Scientist: The target is PTS system ascorbate-specific transporter subunits IICB, from Bacillaceae, possibly just one domain.

Target sequence: MKKVLVVCSGGLGTSLVLKLQVKQHFHEWELDDVIVEQSDVSAASFMKADLIIGAKQVVQHLQVKETEILGLSFIADRALVKESLENANTVKRWRERV

Starting minibinder: NNVHLSAGERRRLKRELLFYMKAIMGGQPGFSPDLGREFVDKLDDDDFMELYNKMKAEYEAMQQ

Backbone model:
Amino acid sequence: MKKVLVVCSGGLGTSLVLKLQVKQHFHEWELDDVIVEQSDVSAASFMKADLIIGAKQVVQHLQVKETEILGLSFIADRALVKESLENANTVKRWRERV
Amino acid sequence: NNVHLSAGERRRLKRELLFYMKAIMGGQPGFSPDLGREFVDKLDDDDFMELYNKMKAEYEAMQQ
């Protein structure tokens, strides 16, 4: 199972924009078996995920074994979000057919 | 259970949504009205309405 957590500081509309952009990028890459869920930072260490993405200030201190963590300098930058996902080792593995 | 919007309703609410997004996020680096429009247009009606309601609520809280 492929799982991505979008980690936010609260239930703000800005956080939902990030989640929906992440879902759209995976769909564009034909990775429709990826589950994308929102989580707060306190819950993220207890949830199993392959990838965590969020604002750098929110995720920079997370230490989660066997989970790749992506900190975004600017969460409102759609191109930056896409680039950050494309460069992630987890996403590269999912997109490659070996 | 699924939300369904007529094309006219979707266009009207989209104008409001883009206004709210610009008010909340428009000062952030990398935000673009064109990219926001592309993102919003690809949303299904359920996701669109969820986003609209949350952004409207956030905008109204800023006015308080």

Colleague: All structures and binding outcomes here come from computational prediction, not experimental measurement.

Scientist: Binder I24, in helix 1, only grazes target T14. What does I24D do?

Colleague: It is predicted to be damaging. The aspartate hydrogen-bonds to target T14, but perhaps that doesn't repay stripping water from a charge.

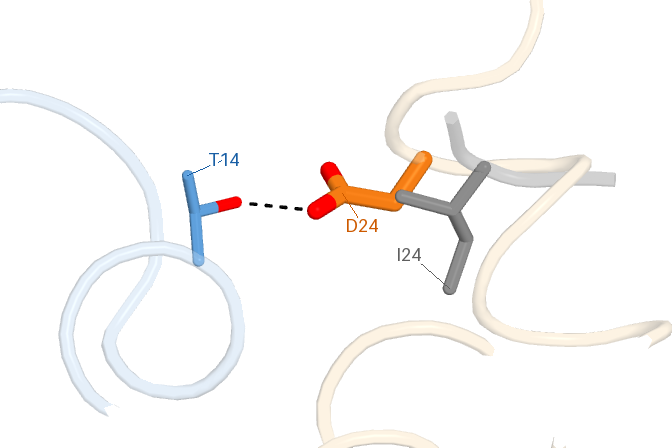
I24D beside target T14, with the old side chain gray, the new one orange and target residues blue. In every panel, a dashed line is a polar contact in that particular model; the text counts only contacts that most of the models share.

Scientist: Binder G36, in helix 2, has no stable target contact. And G36Q?

Colleague: That is computed to be favorable, and it becomes the parent. Glutamine reaches target Q21 with a hydrogen bond, and probably steadies the helix better than glycine. Binder E58 also gains hydrogen bonds to target T14.

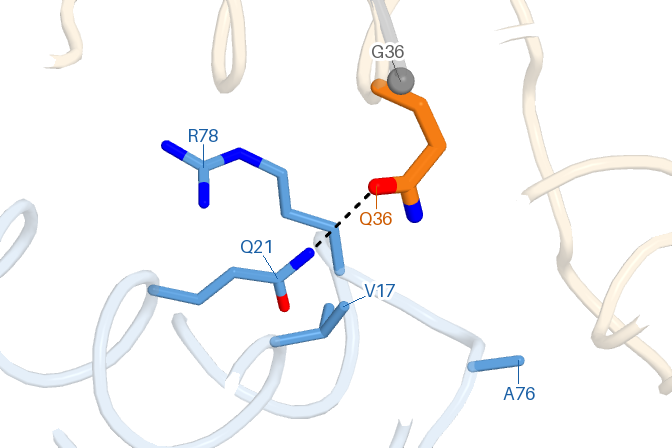
G36Q with target V17, Q21, A76 and R78.

Scientist: Next come F31T, K54W and E58R together. Binder loop residue F31 brushes target A76. In helix 3, K54 touches target L12, while E58 contacts target G11 and hydrogen-bonds to G13 and T14.

Colleague: The variant is far inferior by the score. Tryptophan spreads across target G11, L12, G13 and L16, but R58 holds nothing steadily. Backbone amides at a helix start generally suit a carboxylate better than arginine, though no mutation is isolated here.

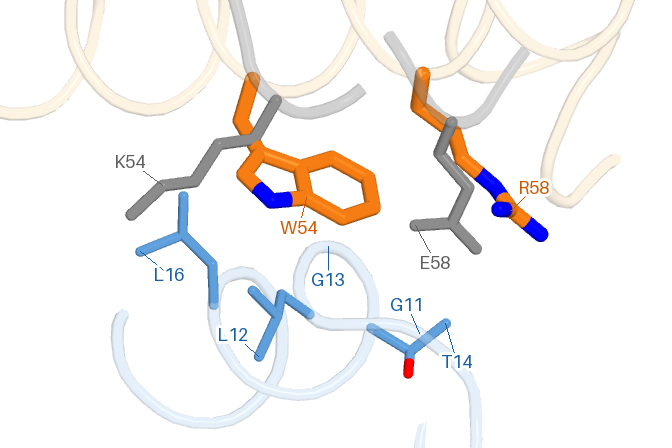
K54W and E58R with target G11, L12, G13, T14 and L16.

Scientist: What about A7S, where the binder's helix 1 lies clear of the target?

Colleague: It is predicted to be tolerated, without gain. Serine makes no contact either, so the parent stays.

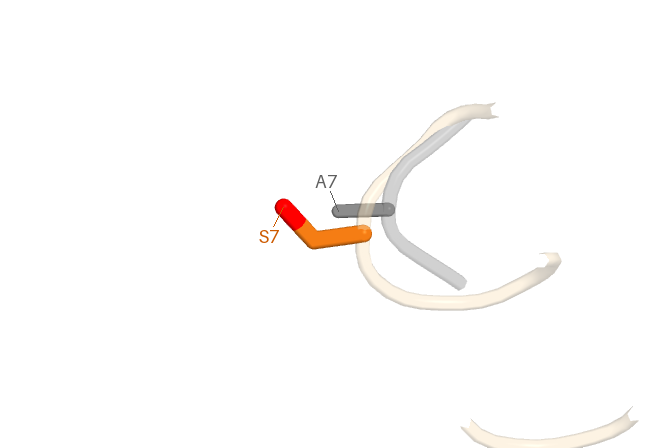
A7S, with no target residue near enough to draw.

Scientist: Binder L35, in helix 2, rests against target R78. How does L35R fare?

Colleague: About level with the parent. The arginine only skims target R78 and A79, and binder Q36 loses its hydrogen bond, so neither original contact seems essential.

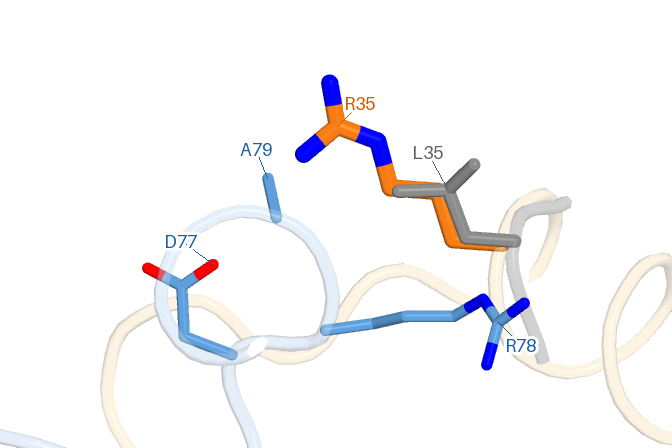
L35R with target D77, R78 and A79.

Scientist: And Q36E, at the binder glutamine that bonds to target Q21?

Colleague: It is computed to be neutral and isn't kept. Glutamate forms a salt bridge with target R78 instead, apparently an even trade of polar partners.

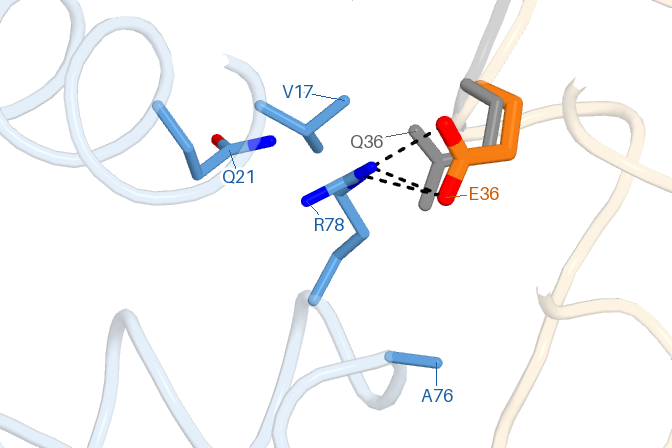
Q36E with target V17, Q21, A76 and R78.

Scientist: Now N2P, L35S and K54R. Binder N2 is a loop residue off the interface, L35 meets target R78, and K54 meets target L12.

Colleague: Together they are expected to help, and all enter the parent. P2 makes no contact, S35 hydrogen-bonds to target R78, and R54 touches target L12 and L16. Binder E38 also gains a salt bridge to target R78. Better polar pairing there may contribute, but the credit is shared.

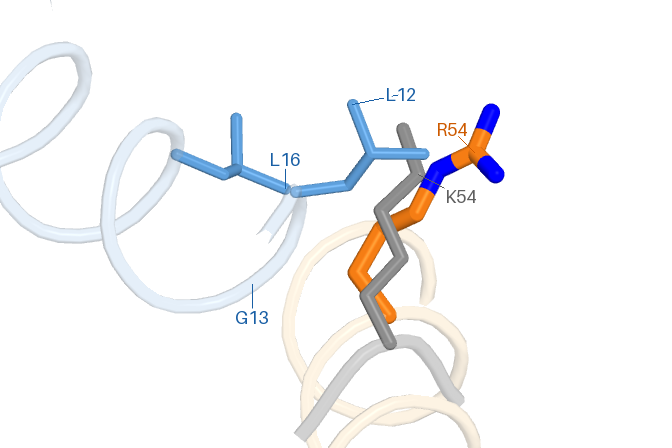
K54R with target L12, G13 and L16.

Scientist: In binder helix 2, E38 pairs with target R78, and K42 pairs with target E28 while sitting near R78's like charge. What about E38I with K42M?

Colleague: The score hardly moves, so the parent stands. I38 grazes target R78, and M42 lies against target Q24 and E28. New packing and relieved repulsion may offset the lost salt bridges.

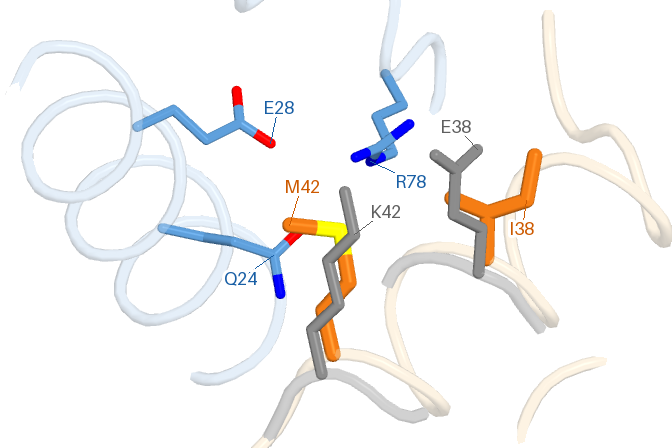
K42M and E38I with target Q24, E28 and R78.

Scientist: Binder F39, in helix 2, contacts target V17, L20, Q21, Q24 and R78. What happens with F39A?

Colleague: It is predicted to be severely damaging. Alanine keeps a backbone hydrogen bond to target Q24 and contact with R78, but leaves V17, L20 and Q21. The ring's coverage of that largely nonpolar patch probably anchors the interface.

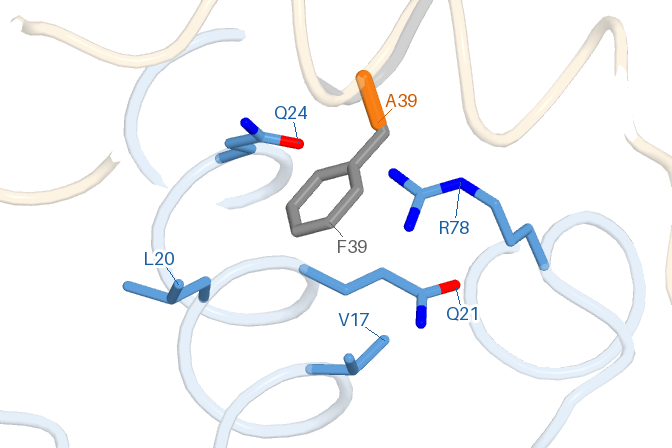
F39A with target V17, L20, Q21, Q24 and R78.

Scientist: Take K42E, E50I and E58R. Binder K42 pairs with target E28, E50 in helix 3 touches target L16, and E58 bonds to target G13 and T14.

Colleague: This is computed to be strongly unfavorable. All the new side chains merely brush the target. The salt bridge was expendable earlier, so suspicion falls more on R58's lost hydrogen bonds or on acid near target E28, without settling it.

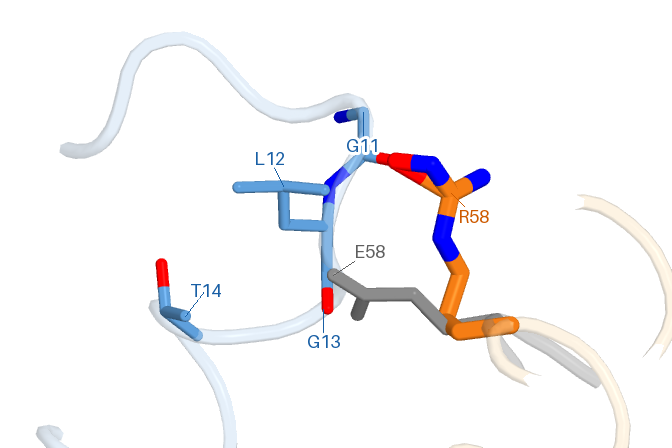
E58R with target G11, L12, G13 and T14.

Scientist: And G30R, E50V and L51S? Binder G30 is in a loop skimming target A76 and D77. E50 touches target L16, and L51, in helix 3, covers target L16, V17 and L20.

Colleague: They are expected to hurt badly. No reliable bound arrangement emerges, so new contacts can't be read. Putting a small polar serine on that hydrophobic patch is one plausible cause.

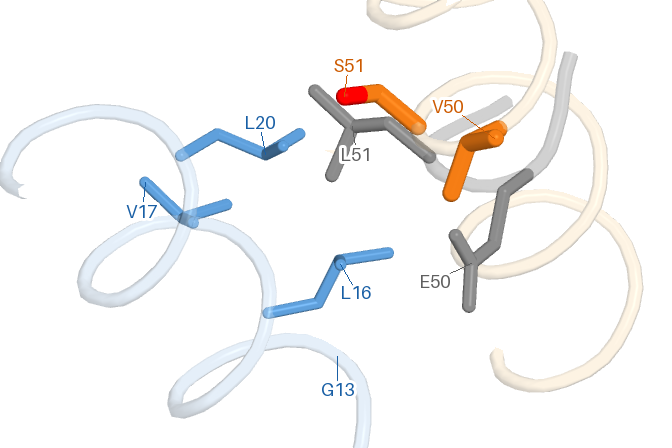
L51S and E50V with target G13, L16, V17 and L20.

Scientist: Next are P29Y, G30N and S35W. Binder loop residue P29 leans on target F74, G30 skims target A76 and D77, and S35 bonds to target R78.

Colleague: The variant is inferior by the score. Y29 meets target V17 and A76 instead, N30 has no stable contact, and W35 grazes target Q21. Binder M25 and Q28 lose target A76, suggesting the added bulk reseats this region.

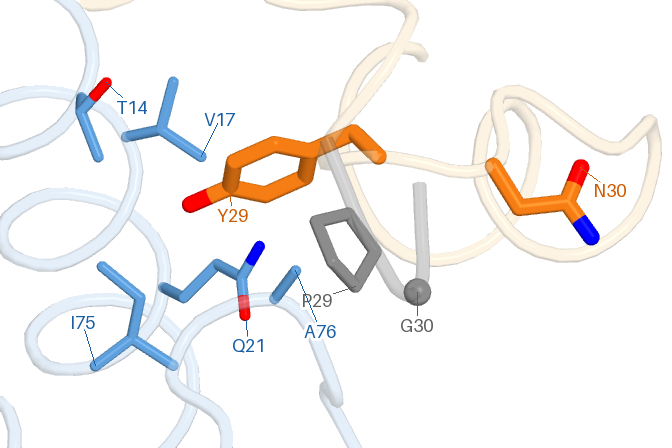
P29Y and G30N, with the old binder overlaid on the new pose, beside target T14, V17, Q21, I75 and A76.

Scientist: What of M21Y, P29W and E58Q? Binder M21, in helix 1, touches target V17, P29 touches target F74, and E58 bonds to target G13 and T14.

Colleague: The combination is predicted to be very damaging, yet each replacement keeps those contacts. Binder Q36 and E38 lose their polar links to target Q21 and R78, but the contacts don't readily explain so large a drop.

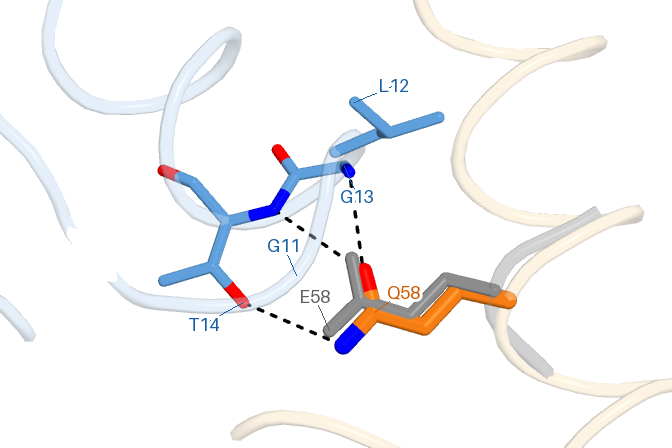
E58Q with target G11, L12, G13 and T14.

Scientist: Binder M25, in helix 1, sits against target V17 and A76. How about M25F?

Colleague: It is computed to be unfavorable. The ring adds target I75, but binder M21 loses target V17 and binder Q28 loses target A76. Flexible methionine probably fits with less disturbance to its neighbors.

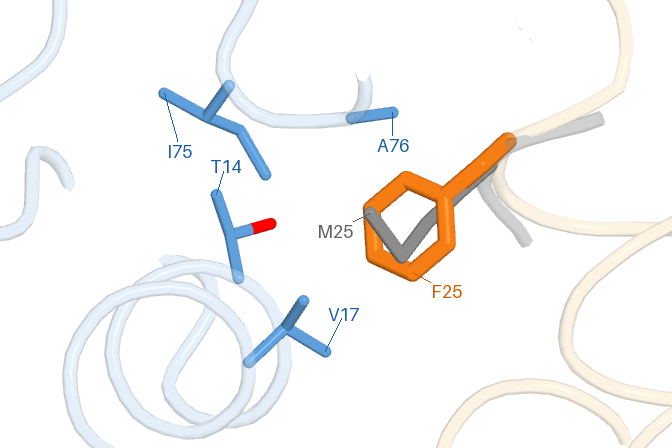
M25F with target T14, V17, I75 and A76.

Scientist: What does Q36L do at the binder's link to target Q21?

Colleague: It is expected to hurt. Leucine finds no lasting contact, and binder S35 loses its bonds to target R78. Since glutamate is tolerated, this position seems to favor a polar tip.

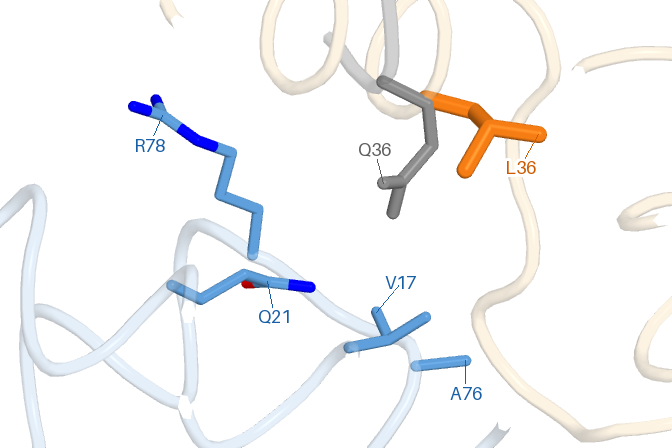
Q36L with target V17, Q21, A76 and R78.

Scientist: Then S35Y with L43Q? Binder S35 bonds to target R78, and L43, in the loop after helix 2, touches target L20.

Colleague: That pair is greatly inferior by the score. Tyrosine lies against target R78 without the hydrogen bonds, and glutamine hardly reaches target L20. Either lost hydrophobic cover or aromatic bulk could be responsible.

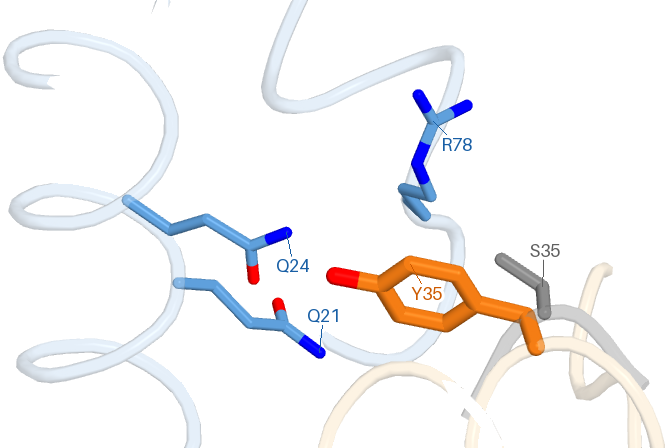
S35Y with target Q21, Q24 and R78.

Scientist: And E38Q, at the binder's salt bridge to target R78?

Colleague: It is predicted to be tolerated, though not carried forward. Glutamine only brushes target R78, again suggesting this salt bridge adds little.

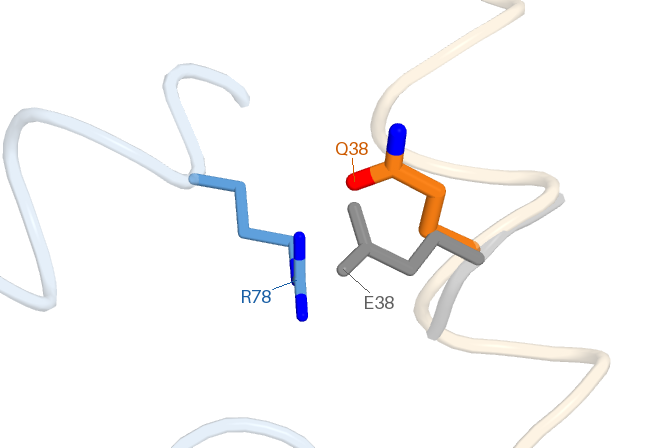
E38Q with target R78.

Scientist: Consider M25K, F39T and L43Y. Binder M25 meets target V17 and A76, F39 spans target V17, L20, Q21, Q24 and R78, and L43 meets target L20.

Colleague: They are computed to be highly unfavorable, and the binder has no dependable placement. Losing the F39 ring might suffice, judging by F39A, though the other mutations could contribute.

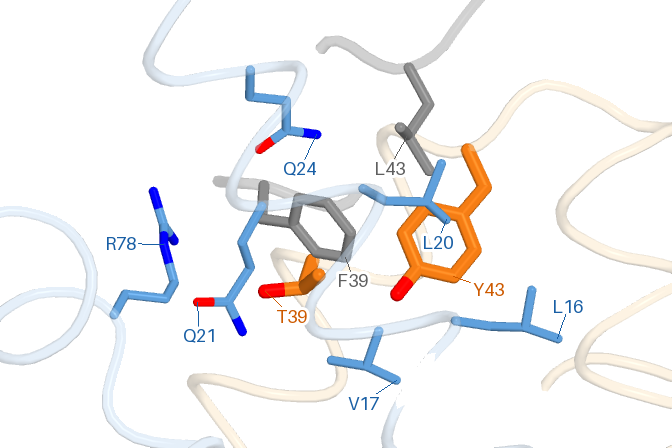
F39T and L43Y with target L16, V17, L20, Q21, Q24 and R78.

Scientist: What about S32N with E58D? Binder S32 is a loop residue without steady target contact, while E58 touches target G11 and bonds to G13 and T14.

Colleague: The pair is predicted to be advantageous and becomes the parent. N32 stays off the target, and D58 keeps only the bond to target G13's backbone, so contacts don't explain the gain. The shorter acid may cost less to immobilize, or asparagine may suit the loop.

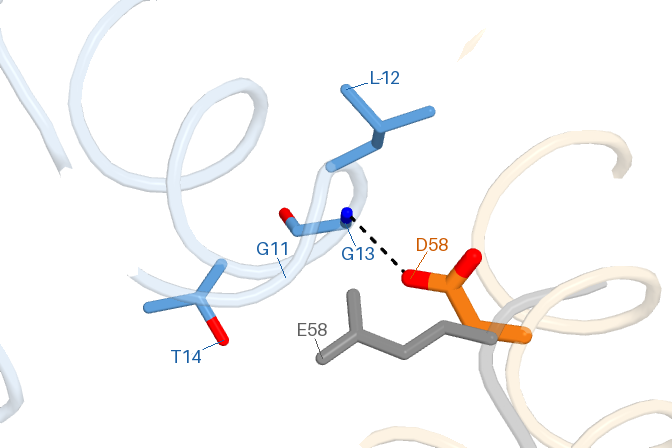
E58D with target G11, L12, G13 and T14.

Scientist: Which design is best overall?

Colleague: That last variant, far superior to the start by the score, with a confidently predicted interface. It carries N2P, S32N, L35S, G36Q, K54R and E58D.

Final sequence: NPVHLSAGERRRLKRELLFYMKAIMGGQPGFNPDSQREFVDKLDDDDFMELYNRMKADYEAMQQ

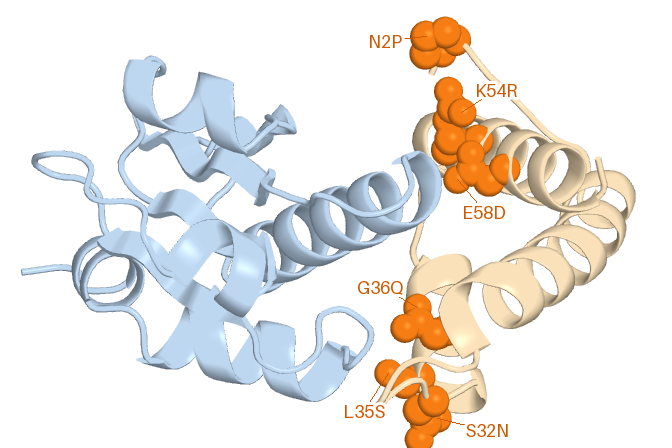
The final complex, target pale blue and binder pale orange, with side chains that differ from the start as orange spheres.

Scientist: So what does this target want from a binder?

Colleague: The predictions favor hydrophobic cover over target L16, V17 and L20. Binder F39 has the clearest support, with flexible M25 alongside. Leucines at binder 43 and 51 look important too, though they change only in combinations.

Around that core, they favor glutamine or glutamate at binder 36, facing target Q21 or R78. The best combinations also have serine at binder 35, arginine at 54 over target L12 and L16, and an acid at 58 by the target's G13 backbone. The salt bridges from binder 38 and 42 appear dispensable.

They argue against shrinking binder F39, or placing aspartate at 24, phenylalanine at 25 or leucine at 36. Less certainly, they disfavor polar replacements at binder 43 and 51, large aromatics at 29 and 35, and arginine at 58.